Designing a minibinder against a DUF6504 domain-containing protein

The target is a DUF6504 domain-containing protein from Eubacteriales.

Target sequence: MSKLIDKPIKVQVSGTLNASIPNPVAFRYRDSTFAIRVVEEWKDTGEWWNDEAEKIFYRVAAASPPDDDGRAGARLFEIYQDTRTKRWYLYKAYD

Starting binder sequence: QSKKEKLLAKFLAAMKKLEQATSDEDTDKAISELFKIFSRVFFSDDDDDDDDDDDGTVANIIADLFVSVIWKALDRRNQ

Backbone model:
Amino acid sequence: MSKLIDKPIKVQVSGTLNASIPNPVAFRYRDSTFAIRVVEEWKDTGEWWNDEAEKIFYRVAAASPPDDDGRAGARLFEIYQDTRTKRWYLYKAYD
Amino acid sequence: QSKKEKLLAKFLAAMKKLEQATSDEDTDKAISELFKIFSRVFFSDDDDDDDDDDDGTVANIIADLFVSVIWKALDRRNQ
Repeated sequence: MSKLIDKPIKVQVSGTLNASIPNPVAFRYRDSTFAIRVVEEWKDTGEWWNDEAEKIFYRVAAASPPDDDGRAGARLFEIYQDTRTKRWYLYKAYD
Repeated sequence: QSKKEKLLAKFLAAMKKLEQATSDEDTDKAISELFKIFSRVFFSDDDDDDDDDDDGTVANIIADLFVSVIWKALDRRNQ
């Protein structure tokens, strides 16, 4: 199943020009850095009646660096960017 | 010389090690080093005394290199 997280994260986007929307390639959460690959993206209008801005959601496959436990399998996350503030959030994690 | 240029040199060295790796252990070490350097460049909180000569050129190079190599390496390793 999935777990709702909805916490702020730092995201690095690709330096590639000509993208119509940001192309995230890595994020950091709780001192861990994840390399990500976008599987799907969509826009969500948010709760406009509560002054929430439109968000761009990304479903991403994520991997962390290998460690002594062996390589972790790719994990699936949803992250989003608030299009007004340009801040990024980790929305949920899939199991 | 500069902090960012020194990190770029280390990043390039780690990429070479990844290309030359023949075992899973050496591959994982190179991947870990690439993540470490990437994290230092982009997610470090040390920003007050950063080298002001760099207008982001080194950072852009490292980001483009990371995108170009890391997922290919992880895909191979994830099989």

All structures here are computed, and every effect comes from comparing predicted interfaces rather than from measurement.

The starting binder is our first template, the design a mutant must beat to replace it. Asp28Leu and Ile31Lys change two binder residues that rest against target Pro66. Does predicted binding get worse or better? Worse, most likely. The model cannot place this mutant reliably. A charged lysine may suit the nonpolar proline ring poorly, but either mutation could be responsible.

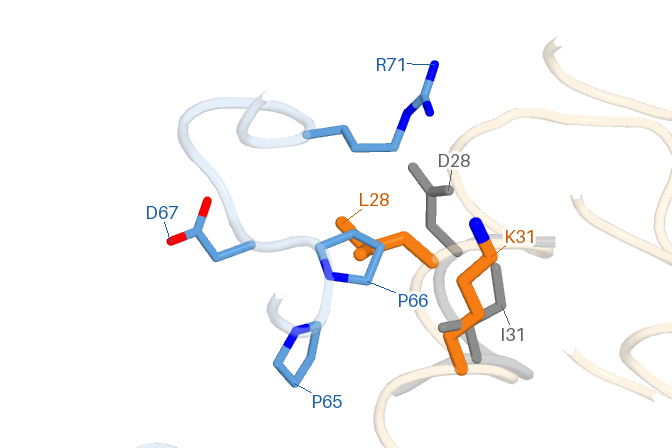
Asp28Leu and Ile31Lys laid onto the template's pose near target Pro65, Pro66, Asp67 and Arg71, with old side chains gray, new ones orange and target residues blue. Here and below, any dashes link polar atoms that lie close in one sampled model; the text counts only contacts that most of the models share.

Phe43Glu replaces a binder ring that lies across target Lys10 to Gln12, Ala26 to Arg28 and Thr33. Does the mutant hold on as well as the template? Yes, about as well in the prediction. Glu43 keeps only target Arg28, now through a salt bridge, while binder Phe38 and Phe42 reach target Thr33 and Lys10. These gains may offset the lost ring.

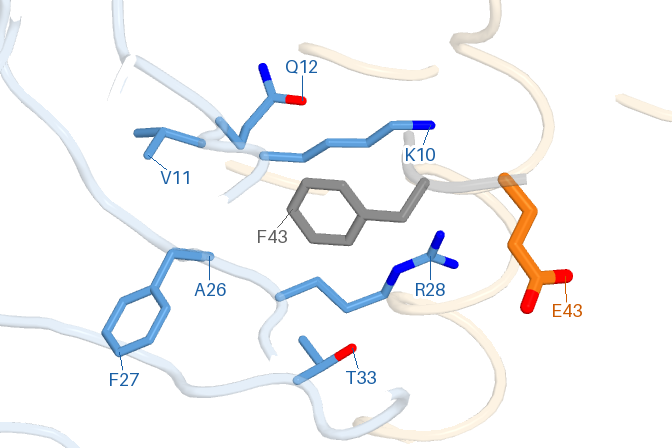
Phe43Glu beside target Lys10, Gln12, Phe27, Arg28 and Thr33.

Leu74Glu and Asn78Trp alter the binder's third helix, where Leu74 grazes target Ala63 and Asn78 has no lasting partner. Does this mutant bind more tightly? No, predicted binding is essentially unchanged. Glu74 settles against target Ala63 and Trp78 only brushes target Ala74, probably burying too little surface to matter.

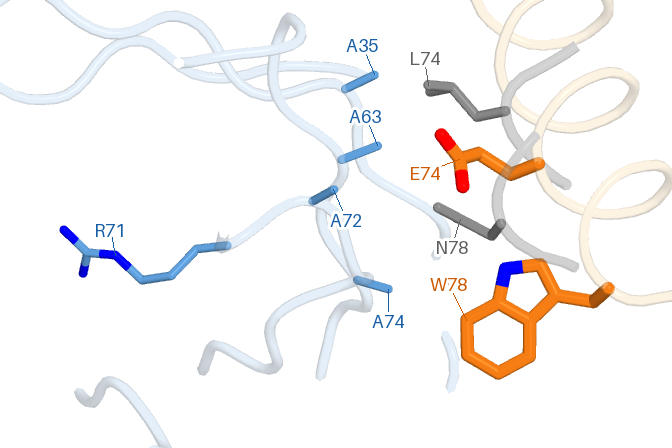
Leu74Glu and Asn78Trp near target Ala63 and Ala74.

Asp28Asn removes a binder charge beside target Pro66. With it, Trp71Phe shrinks a ring that covers target Ala35 to Arg37 and Ala61 to Ala63 and hydrogen-bonds to the Ile36 backbone. How does binding shift, if at all? It is not predicted to shift. Asn28 stays against the proline, and Phe71 covers the same patch without the hydrogen bond, suggesting that ring contact matters more.

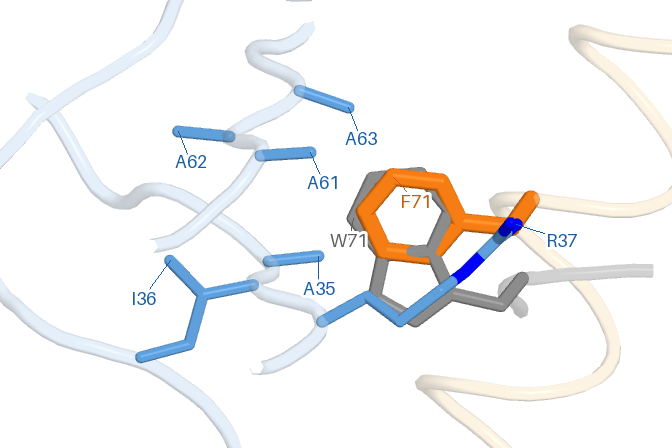
Trp71Phe against target Ala35 to Arg37 and Ala61 to Ala63.

Asn78Arg puts a positive charge at a binder position with no regular target contact. Would it tighten or loosen the grip? Neither, the model suggests. Arg78 lands near the like charge of target Arg37, but a flexible side chain at the rim can probably tolerate that.

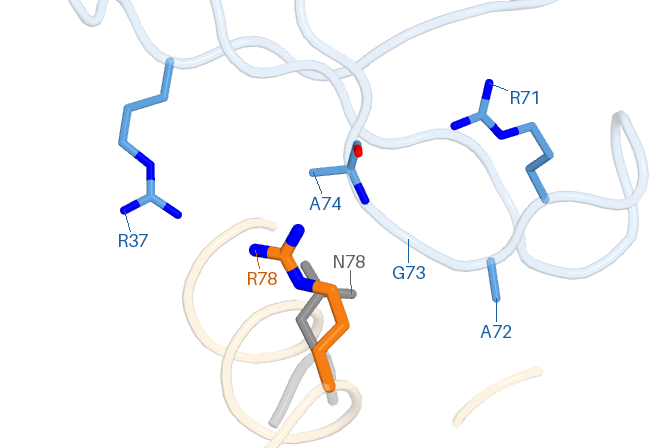
Asn78Arg near target Arg37, Arg71 and Ala74.

Asp28Asn and Ile31Met change both binder residues that lean on target Pro66. Is binding expected to get worse or better? Better, most likely, and this mutant becomes the template. Both new residues keep the proline contact, while binder Phe35, Ile70 and Trp71 gain target Ala63, Ala35 and Ala74, respectively. Flexible methionine may help the helices settle, though it is not tested alone.

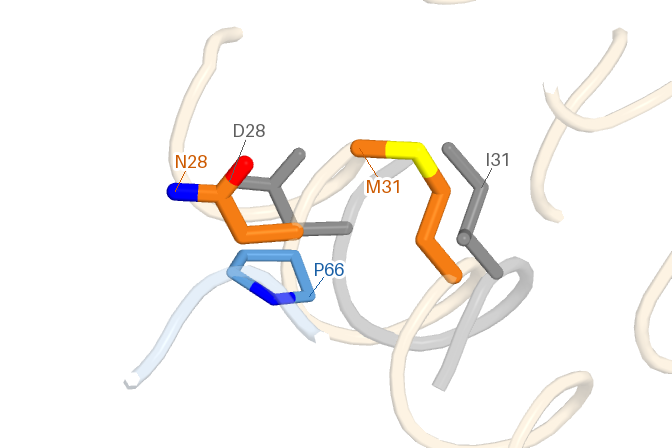
Asp28Asn and Ile31Met beside target Pro66.

Asn60Ser shortens a binder side chain that only skims target Gly15. Does the mutant still hold on as well? Yes, and even better by prediction, so Ser60 is carried forward. Serine lightly contacts target Gln12 to Gly15, and binder Ala63 and Asp64 now meet target Gln12 and Ser14, although Trp71 loses target Ala35. The smaller residue probably lets the helix approach this strand and loop.

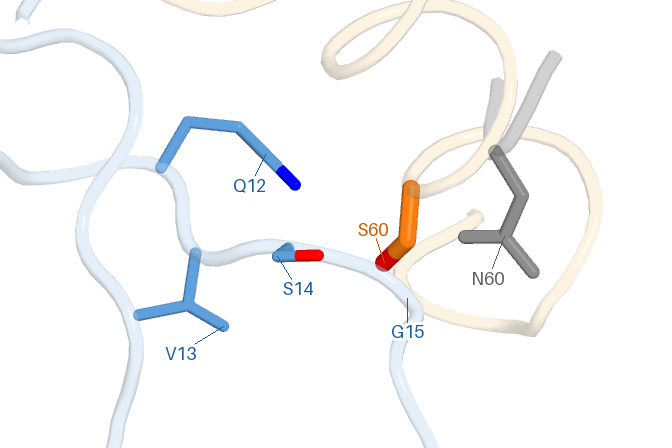
Asn60Ser alongside target Gln12 to Gly15.

Phe42Trp, Phe43Arg and Val67Ala come together. Binder Phe42 touches target Gln12, Phe43 spans the strands around target Phe27, and Val67 sits against target Val25. Does this mutant bind more tightly than the template? Yes, it is predicted to, and it becomes the new template. Trp42 takes over the surface Phe43 covered, Arg43 forms a salt bridge and a backbone hydrogen bond with target Asp31, and Ala67 keeps Val25. Binder Asp46 also pairs with target Arg28. Keeping the strands covered while adding charge pairs may explain the gain, but no mutation can be credited alone.

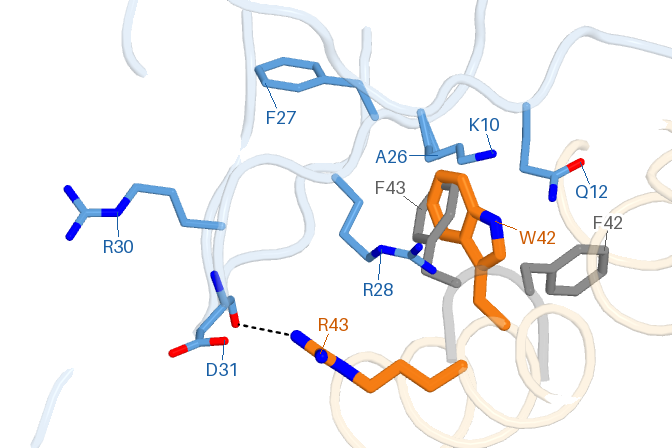
Phe42Trp and Phe43Arg near target Lys10, Gln12, Phe27, Arg28 and Asp31.

Arg43Glu reverses the binder charge paired with target Asp31, and Phe66Met replaces a ring lying on target Ala35. How does binding shift? Downward, in the prediction. Glu43 loses Asp31 and merely grazes target Arg28. Met66 still meets Ala35, but binder Trp71 loses that residue and binder Phe35 loses target Thr33. The missing ring may unsettle its neighbors, though this mutant cannot separate that from the charge reversal.

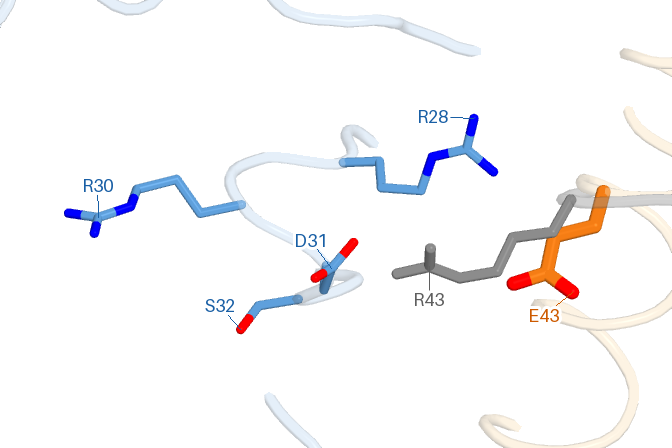
Arg43Glu near target Arg28 and Asp31.

Phe66Tyr adds a hydroxyl to the binder ring that touches target Ala35. Would it tighten or loosen the grip? Loosen it, and by a wide predicted margin. Tyr66 keeps Ala35, but binder Phe35 loses target Thr33 and Phe34. The likely cause is a snug, nonpolar site with no room or partner for a hydroxyl.

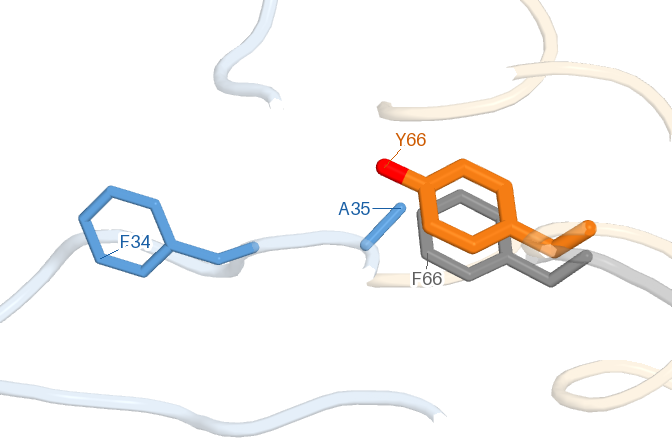
Phe66Tyr beside target Phe34 and Ala35.

The next mutant combines Ser32Arg, Ser39Thr and Trp71Phe. Binder Ser32 brushes target Pro66, Ser39 hydrogen-bonds to target Thr33, and Trp71 covers its alanine-rich patch, now bonding to the target's Ala35 backbone. Does predicted binding get worse or better? Most likely neither. Arg32 hydrogen-bonds to the backbone of target Pro66 and Asp67, and Thr39 preserves the bond to Thr33. Phe71 gives up the backbone bond and target Ala62 and Ala74, so small gains and losses may cancel.

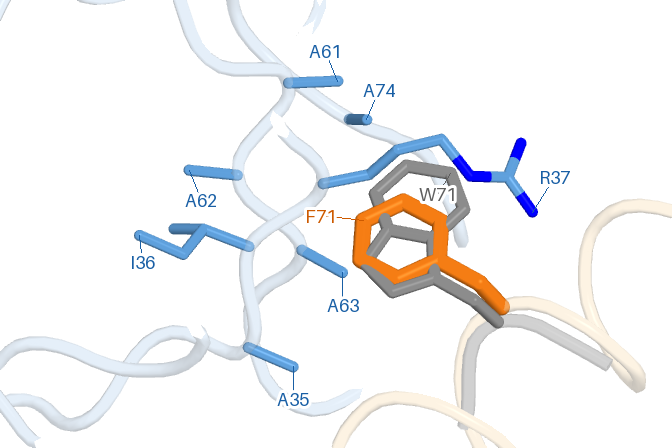
Trp71Phe among target Ala35 to Arg37, Ala61 to Ala63 and Ala74.

Asp45Leu changes a binder residue with no stable target contact, while Phe66Met and Trp71Phe change two rings that share target Ala35. Does the mutant hold on as well as the template? No, it is predicted to hold on less well. Leu45 finds no partner, Met66 keeps Ala35, and Phe71 loses target Ala62, Ala63 and Ala74. Binder Ile70 also leaves Ala35. Met66 is the suspect, since both mutants carrying it do worse, but it is never isolated.

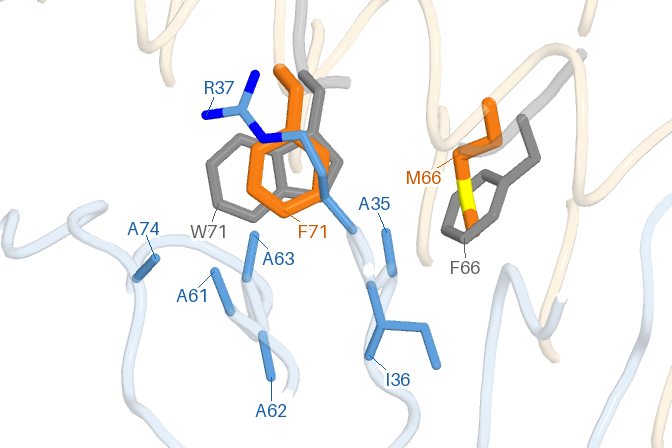
Phe66Met and Trp71Phe near target Ala35, Ile36, Arg37 and Ala61.

Arg43Glu and Asp64Thr replace the binder residues that hydrogen-bond to target Asp31 and to target Ser14 and Gly15, respectively. Does this mutant bind more tightly? No, computed binding is essentially unchanged. Both new side chains make only glancing contacts, while binder Ser60 gains a hydrogen bond to the target's Val13 backbone. The lost bonds may be worth little because water competes for them at the edges.

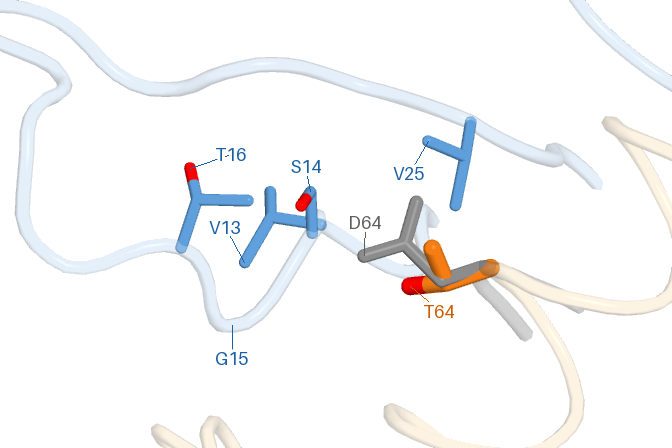
Asp64Thr near target Val13 to Thr16 and Val25.

Ser39Thr, Arg43Glu and Ile61Thr alter, in turn, the binder's partner for target Thr33, its partner for target Asp31, and a residue with no persistent target contact. How does binding shift? The model shows no real shift. Thr39 keeps the hydrogen bond, Thr61 stays uninvolved, and Glu43 just skims target Arg28, while binder Asp46 gains a salt bridge to target Lys10. Tolerating Glu43 again suggests that Phe66Met caused the earlier decline.

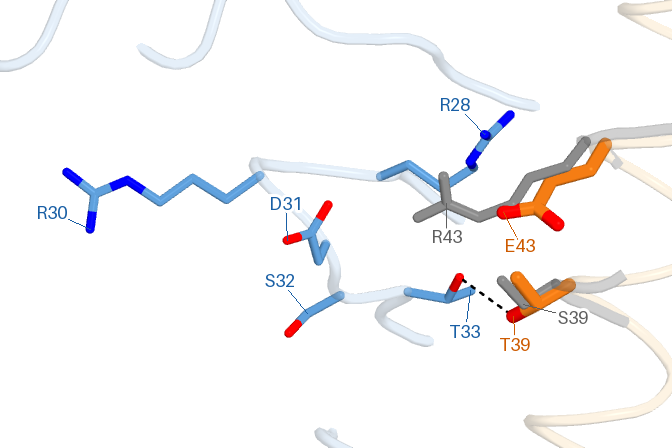
Ser39Thr and Arg43Glu near target Arg28, Asp31 and Thr33.

Now take Asp46Trp, Trp71Tyr and Arg77Trp. Binder Asp46 pairs with target Arg28, Trp71 fills the patch around target Ile36, and Arg77 grazes target Gly70 and Ala72. Would these mutations tighten or loosen the grip? Loosen it greatly, according to the model. Trp46 trades the salt bridge for contact with target Gln12, Trp77 meets target Arg71, and Tyr71 hydrogen-bonds to the target backbone at Ala35 and Ala61 to Ala63. The lost charge pair or a buried hydroxyl could be costly, but the contacts do not clearly explain so large a fall.

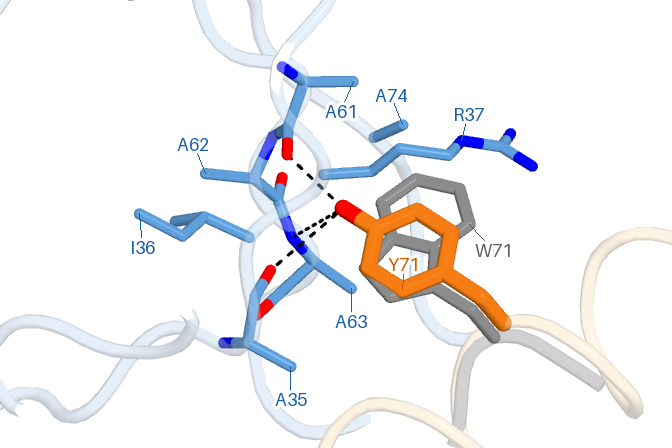
Trp71Tyr against target Ala35 to Arg37 and Ala61 to Ala63.

Met31Tyr, Phe66Leu and Trp71Gly replace the binder residues on target Pro66, on target Ala35 and across the alanine-rich patch. Does predicted binding get worse or better? Far worse, most likely, and no dependable binding arrangement emerges. Glycine removes a large ring and tends to destabilize helices, making it a plausible cause, though the other mutations may contribute.

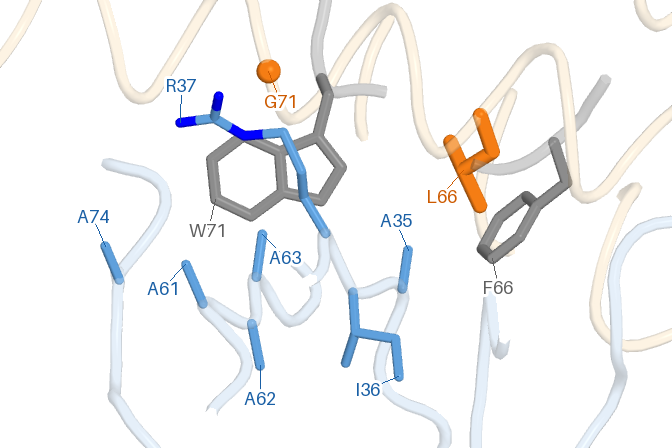
Phe66Leu and Trp71Gly with target Ala35 to Arg37, Ala61 to Ala63 and Ala74.

Trp71Phe alone trims the binder ring that reaches from target Ala35 to Ala74 and bonds to the Ala35 backbone. Does the mutant still hold on as well? Yes, about as well in the prediction. Phe71 loses that bond and target Ala62 and Ala74, but keeps the heart of the patch, while binder Leu74 gains target Ala72 and Gly73. A nonpolar aromatic ring appears sufficient here.

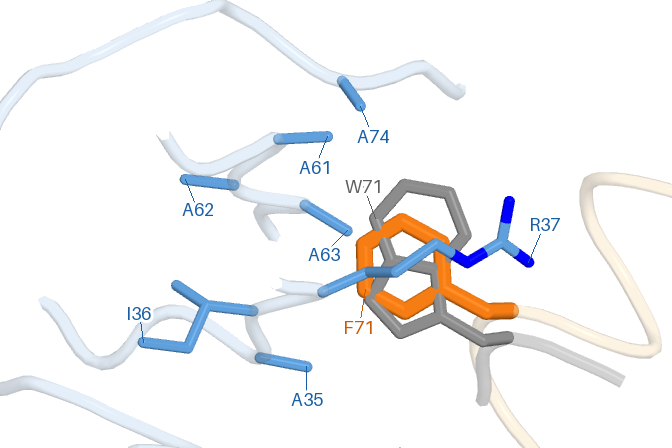
Trp71Phe beside target Ala35, Ile36, Arg37, Ala61 and Ala63.

The best design is therefore the template carrying Asp28Asn, Ile31Met, Phe42Trp, Phe43Arg, Asn60Ser and Val67Ala. Its interface is modelled with confidence, and it is predicted to bind far better than the starting binder.

Final binder sequence: QSKKEKLLAKFLAAMKKLEQATSDEDTNKAMSELFKIFSRVWRSDDDDDDDDDDDGTVASIIADLFASVIWKALDRRNQ

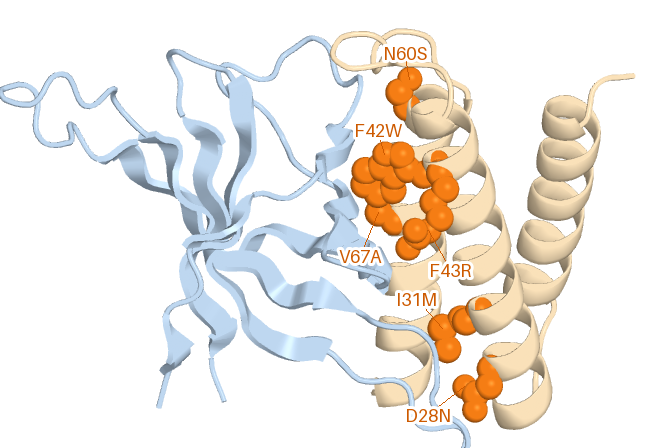
The final complex, with the target pale blue, the binder pale orange and side chains that differ from the start as orange spheres.

The predictions favor a binder that lays aromatic rings over this target's strands: Trp42 across target Lys10 to Gln12 and Ala26 to Arg28, Phe66 on target Ala35, and tryptophan or phenylalanine at 71 over target Ala35 to Arg37 and Ala61 to Ala63. Binder Phe35, never mutated, covers target Thr33 and Phe34. The models also favor Asn28 with Met31 beside target Pro66 and a small serine at 60, and accept serine or threonine at 39 to bond with target Thr33.

Binder positions 43, 64 and 78 appear forgiving, while Asp46 and Asp75 supply acidic partners for target Arg28 and Arg37, with their individual worth untested. The clearest thing to avoid is tyrosine at binder position 66. Methionine or leucine there, glycine or tyrosine at 71, and lysine or tyrosine at 31 also warrant caution, although each appears only alongside other mutations in designs predicted to bind less well.